The target is the bacterial large ribosomal subunit protein bL17.

Target sequence: MRHNNSGRRLGRTTSHRIAMFRNMVTSLLNHERIVTTDAKAKEIRSVAEKMITLGKRGDLHAHRQAAAYIREKSVVTKLFSTIAPRYKDRAGGYTRIIKLGQRLGDAASLSVIELVEEAAPQQS

Starting antibody Fv, with heavy (HC) and light (LC) chains each numbered sequentially: VH: EVTLKESGPALVKPTQTLTLTCTFSGFDPAKGDLKAGWIRQPPGKALEWLANIRSSDRKFYNPSLKNRLTISKDTSKNQVVLTMTNMDPVDTATYYCARDEDVAFRVWGQGTMVTVSS VL: DIQMTQSPSSLSASVGDRVTITCLASEDIMLLLAWYQQKPGKAPKLLIYAAVLLKSGVPSRFSGSGSGTDYTLTISSLQPEDFATYYCQQSFSSSYTFGGGTKVEIK

Every structure and binding outcome here comes from computation rather than experiment.

Changing HC arginine 58 to aspartate yields a far looser predicted binder. HC Arg58 forms a salt bridge with target Glu32, though it also lies near the like-charged target Arg86. The variant cannot be placed reliably on the target, but an acid facing that glutamate would plausibly turn attraction into repulsion. The starting design remains the incumbent, the best so far and the base for the next variant.

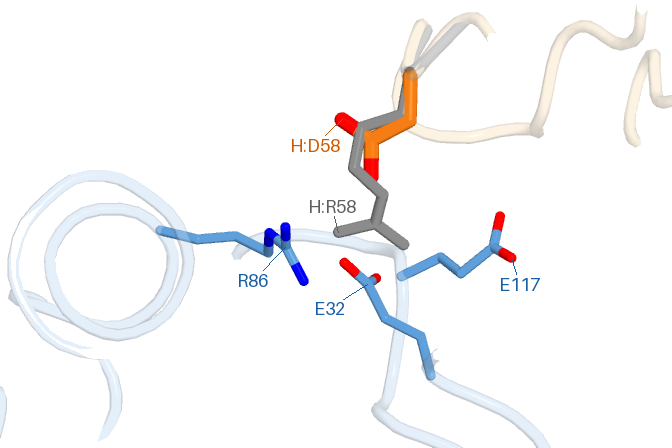
HC arginine 58 to aspartate, laid onto the earlier pose, with the old side chain gray, the new one orange, and target Glu32, Arg86 and Glu117 blue. Dashes in these pictures mark polar contacts in a single prediction; the description keeps to bonds found in a majority of the models.

LC alanine 50 to leucine: a much worse binder in the prediction. This CDR-L2 alanine only grazes target Leu100, and with leucine no dependable pose emerges. A light contact need not mean there is room to grow. The incumbent stays.

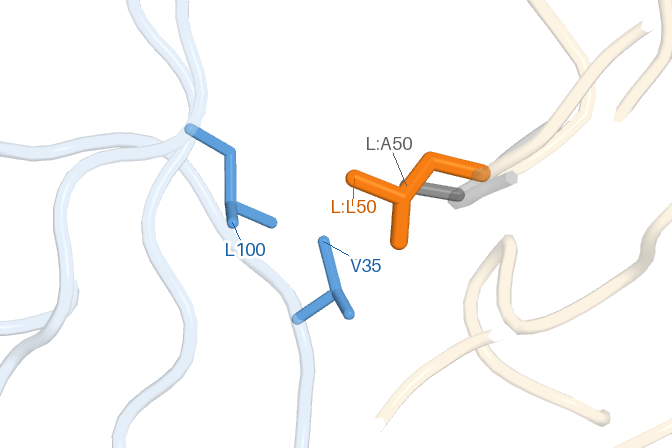
LC alanine 50 to leucine, beside target Val35 and Leu100.

The computed effect of LC alanine 50 to tyrosine on binding is unfavorable. The ring replaces a methyl group next to target Leu100, and the pose is again uncertain. Crowding is plausible, although tyrosine costs less than the smaller leucine, so size cannot be the whole story. Alanine is retained.

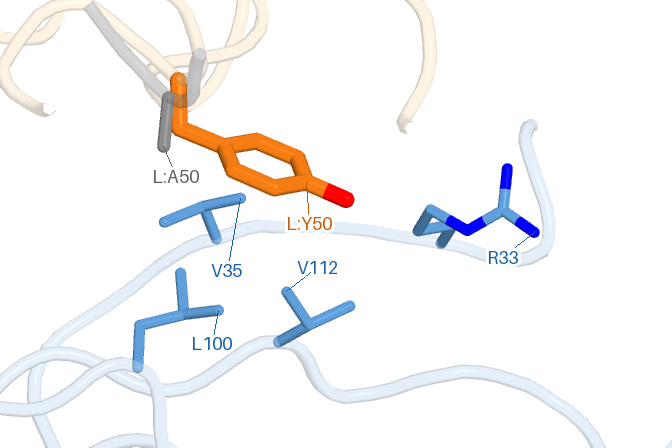
LC alanine 50 to tyrosine, with target Arg33, Val35, Leu100 and Val112.

Combining LC alanine 50 to isoleucine with LC serine 93 to tyrosine gives far looser modelled binding. LC Ser93, in CDR-L3, has no consistent target contact to lose, and the variant has no trustworthy pose. The earlier results cast suspicion on isoleucine, but the substitutions cannot be judged separately. Neither is kept.

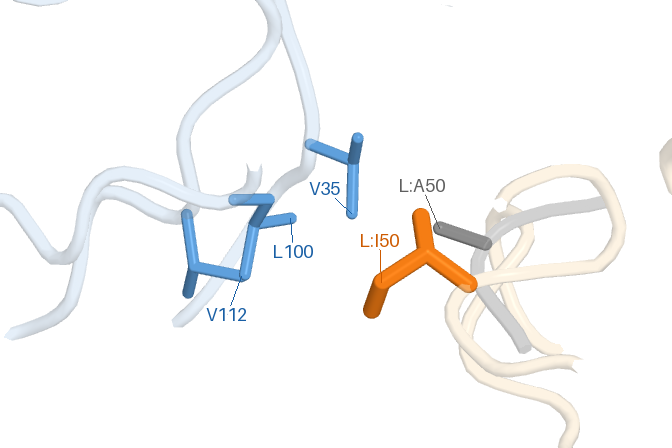
LC alanine 50 to isoleucine, near target Val35, Leu100 and Val112.

HC arginine 54 to glycine: a far better predicted binder. This CDR-H2 arginine rests against target Glu117 and forms a salt bridge with it, but also brings positive charge close to target Arg33. Glycine merely brushes the glutamate, while new packing appears between HC Ser55 and target Glu117, HC Val103 and target Val112, and LC Met30 and target Ile34. In this setting, shedding bulk and charge may let the other contacts settle. The variant becomes the incumbent.

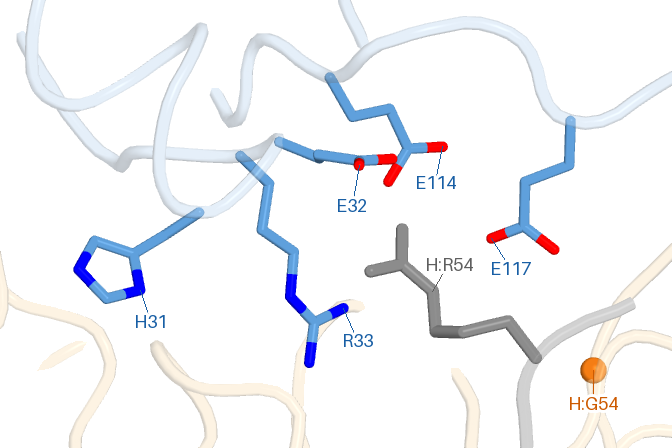
HC arginine 54 to glycine, with target Arg33, Glu117 and their neighbors.

The expected effect of LC leucine 32 to alanine on binding is unfavorable. From CDR-L1, leucine lies across target Arg33, Ile34 and Val35, whereas alanine hardly reaches the valine. HC Val103 gains packing on this strand, but LC Met30 loses its contact with target Ile34 and its backbone hydrogen bond to target Val35, and LC Ser91 loses a hydrogen bond to target Arg33. Leucine seems to support its neighbors, and it stays.

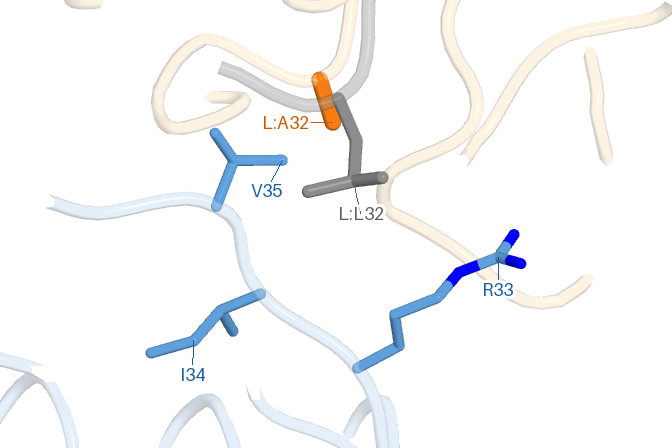
LC leucine 32 to alanine, against target Arg33, Ile34 and Val35.

HC aspartate 100 to glutamate, applied to the incumbent, yields a tighter predicted binder. The CDR-H3 aspartate makes no lasting target contact, while glutamate forms a salt bridge with target Arg33. One extra methylene apparently brings the same charge within reach. HC Lys35 also gains a salt bridge with target Glu117, and the substitution is carried forward.

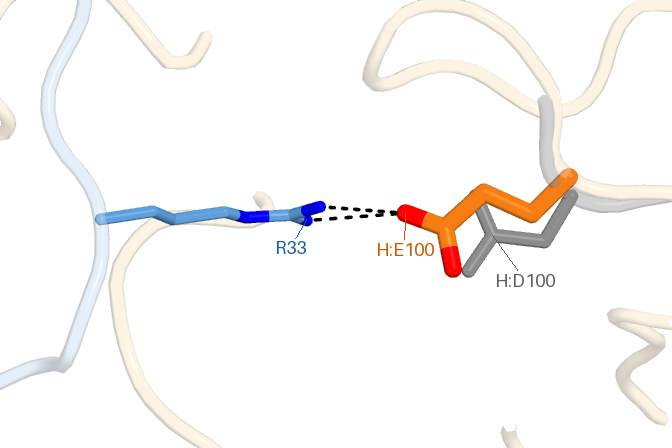
HC aspartate 100 to glutamate, with target Arg33.

LC leucine 32 to histidine: a worse binder, as modelled. Histidine still meets target Ile34 and Val35, and adds a hydrogen bond to the latter's backbone, but no longer packs against target Arg33. Among other shifts, LC Met30 loses its backbone bond to target Val35 and LC Ala50 loses its packing there, while LC Phe92 gains a backbone bond to target His31. The new polar contacts seem not to repay the disturbed fit, so the incumbent holds.

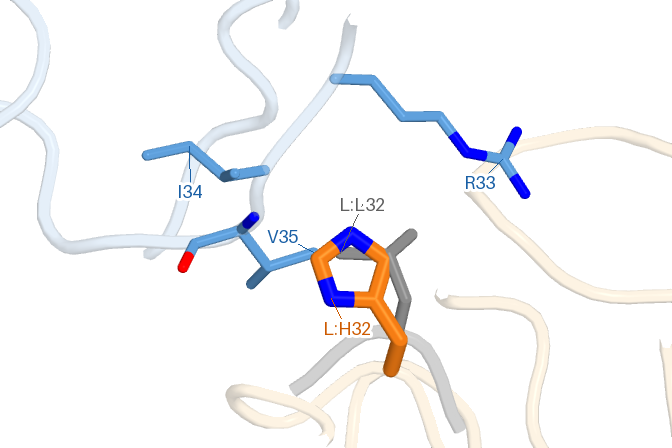
LC leucine 32 to histidine, alongside target Arg33, Ile34 and Val35.

For LC tyrosine 49 to valine, the predicted effect on binding is strongly unfavorable. Although it is a framework residue, this tyrosine presses against target Leu100 and hydrogen-bonds to its backbone. Valine, shorter and without a hydroxyl, does neither. The losses spread to the hold of LC Met30 on target Ile34 and Val35 and to the bridge between HC Lys35 and target Glu117. The variant is dropped.

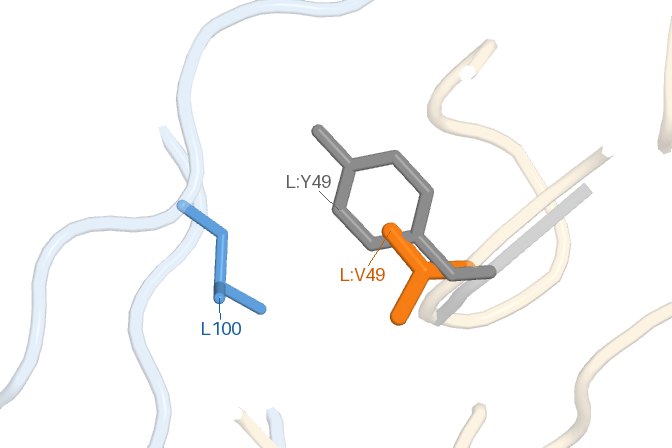
LC tyrosine 49 to valine, next to target Leu100.

Changing HC proline 29 to isoleucine yields tighter computed binding. Neither residue at this CDR-H1 position keeps in touch with the target, and HC Lys35 loses its salt bridge with target Glu117, so the contacts do not explain the gain. The variant takes over as the incumbent.

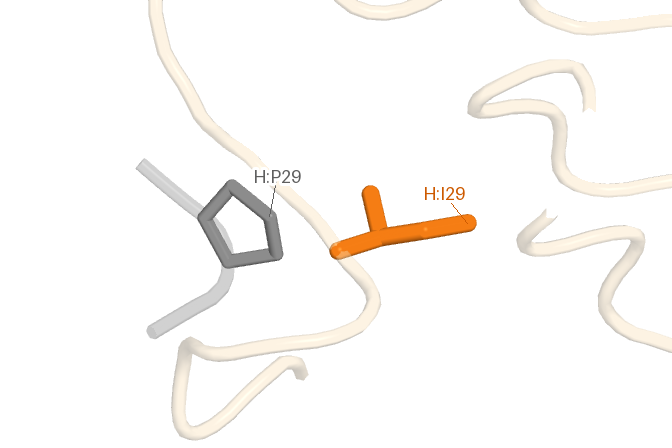
HC proline 29 to isoleucine, with the old binder laid onto the new pose and no target residue close enough to draw.

HC lysine 35 to tyrosine together with LC leucine 53 to tyrosine: a far worse predicted binder. HC Lys35, in CDR-H1, pairs with target Glu114 despite the nearby target Arg33 and Arg96. LC Leu53, in CDR-L2, nestles among target Leu100, Gly101, Gln102, Arg103 and Leu110. With no reliable pose for the variant, the cause could be the lost salt bridge, a ring too large for the leucine's niche, or both. The incumbent is unchanged.

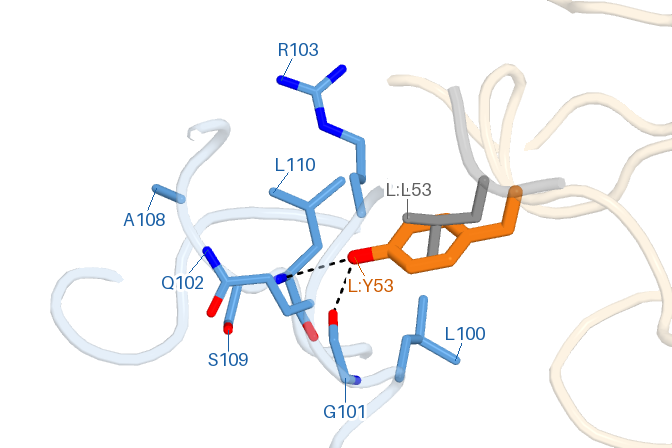
LC leucine 53 to tyrosine, among target Leu100, Gly101, Gln102, Arg103 and Leu110.

The modelled effect of LC leucine 32 to lysine on binding is strongly unfavorable. The pose is unresolved, but lysine would put a positive charge where leucine covers target Arg33, Ile34 and Val35. That is probably a poor match for both the arginine and its nonpolar neighbors. Leucine remains.

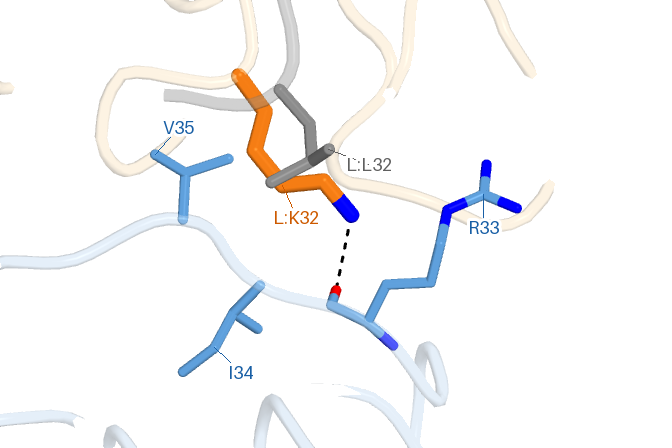
LC leucine 32 to lysine, with target Arg33, Ile34 and Val35.

LC serine 91 to tyrosine produces a far looser binder in the prediction. This CDR-L3 serine hydrogen-bonds to target Arg33 through both backbone and side chain. The variant has no well-defined placement, perhaps because a ring cannot fit where the small hydroxyl sits, and it is set aside.

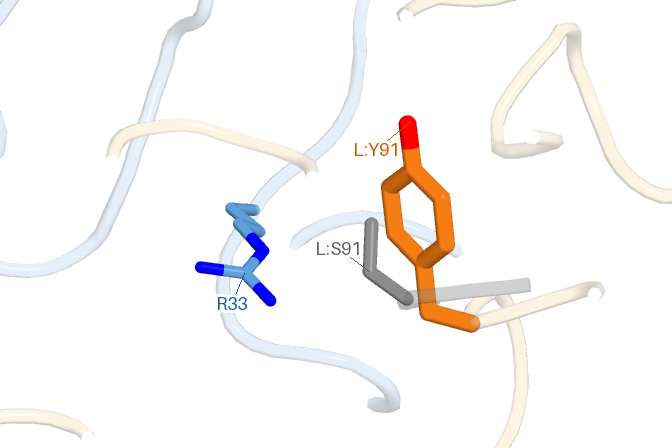
LC serine 91 to tyrosine, beside target Arg33.

LC serine 91 to aspartate: a worse computed binder. Aspartate keeps the backbone bond to target Arg33 and trades the side-chain hydrogen bond for packing and a salt bridge. HC Ser56 gains a bond to the backbone of target Glu118, while HC Val103 leaves target Arg33 and picks up target Leu100. These contacts do not clearly explain the decline. With HC Glu100 already paired to that arginine, another acid may not repay the cost of shedding its water. Serine stays.

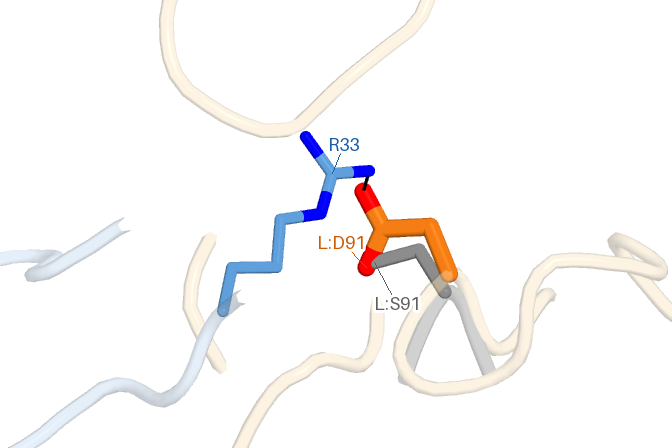
LC serine 91 to aspartate, beside target Arg33.

The joint effect of HC glycine 54 back to arginine and LC phenylalanine 92 to tyrosine on predicted binding is favorable. In CDR-L3, tyrosine preserves the ring's packing against target Ser27 and His31 and adds a hydrogen bond to the serine's backbone. HC Arg54 recovers its salt bridge with target Glu117, along with its proximity to target Arg33, whose charge HC Glu100 may now offset. HC Arg58 also bridges to target Glu117 as HC Ser55 loses its hydrogen bonds there, and LC Met30 gains contact with target Ser27. Neither substitution can be credited alone, and both enter the incumbent.

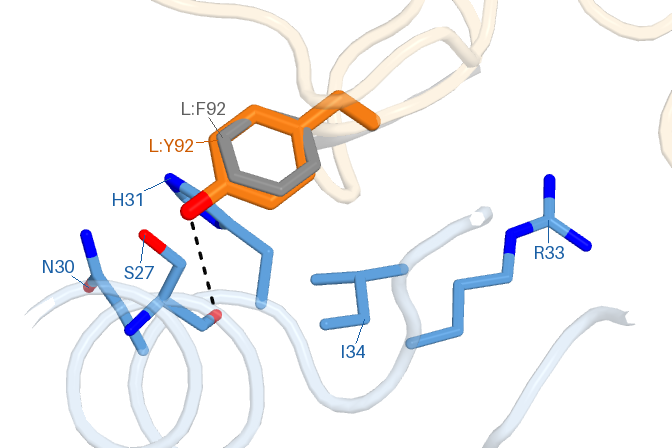
LC phenylalanine 92 to tyrosine, with target Ser27, His31 and nearby residues.

Pairing HC aspartate 102 to lysine with LC leucine 32 to asparagine yields a looser predicted binder. In CDR-H3, lysine keeps the aspartate's contact with target Leu100 and extends to target Ile98. Asparagine retains only target Val35 from the leucine's footprint, and despite some gains elsewhere, LC Met30 loses its packing against target Met24, Ser27 and Ile34. This resembles the result of shrinking LC Leu32 to alanine, though the lysine may contribute. Neither substitution is carried forward.

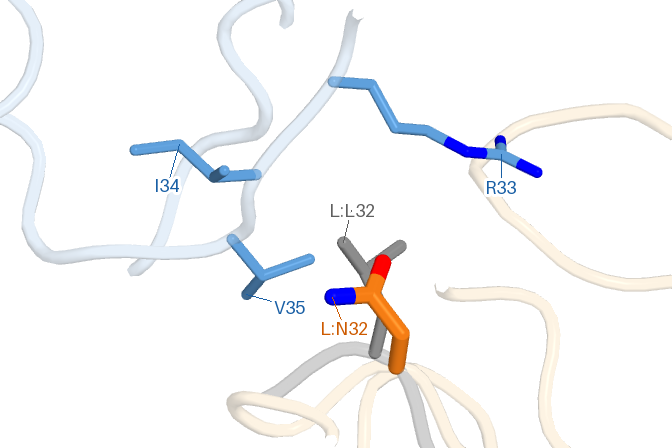
LC leucine 32 to asparagine, against target Arg33, Ile34 and Val35.

The best design overall differs from the start by HC proline 29 to isoleucine, HC aspartate 100 to glutamate and LC phenylalanine 92 to tyrosine. It is predicted to bind far better than the starting antibody, with a confidently modelled interface.

Its sequence: VH: EVTLKESGPALVKPTQTLTLTCTFSGFDIAKGDLKAGWIRQPPGKALEWLANIRSSDRKFYNPSLKNRLTISKDTSKNQVVLTMTNMDPVDTATYYCAREEDVAFRVWGQGTMVTVSS VL: DIQMTQSPSSLSASVGDRVTITCLASEDIMLLLAWYQQKPGKAPKLLIYAAVLLKSGVPSRFSGSGSGTDYTLTISSLQPEDFATYYCQQSYSSSYTFGGGTKVEIK

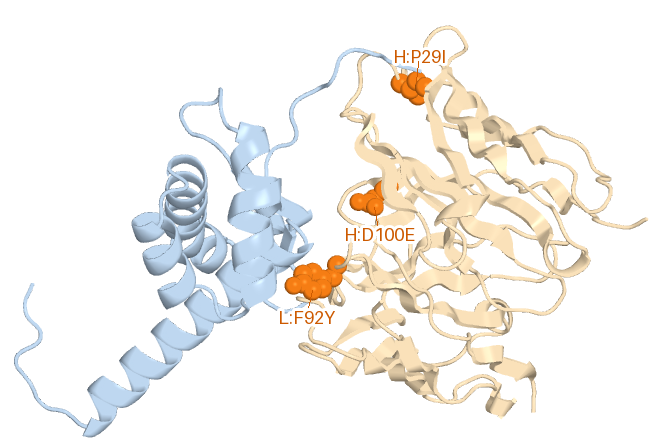
The whole final complex, with the target pale blue, the binder pale orange and the side chains that differ from the start as orange spheres.

Against bL17, the predictions favor a binder that covers the target strand from Arg33 to Val35 with nonpolar side chains and gives that arginine well-placed polar partners. LC Leu32 and LC Met30 supply the cover, HC Glu100 offers an acid long enough to reach, and LC Ser91 does best small and neutral. Around target Leu100, the preferred set is LC Tyr49 for packing and a backbone hydrogen bond, a small LC Ala50, and probably an aliphatic LC Leu53.

The target's Glu32, Glu114 and Glu117 appear to suit basic partners, with HC Arg58 the best supported and HC Lys35 tested only in a pair. HC position 54 may depend on its surroundings, since glycine helps alone but arginine returns in the best design alongside LC Tyr92. Isoleucine is favored at HC position 29 without an evident contact. The predictions argue against enlarging LC Ala50, shortening LC Tyr49, making LC Leu32 small or polar, putting a ring or an acid at LC position 91, and reversing the charge of HC Arg58.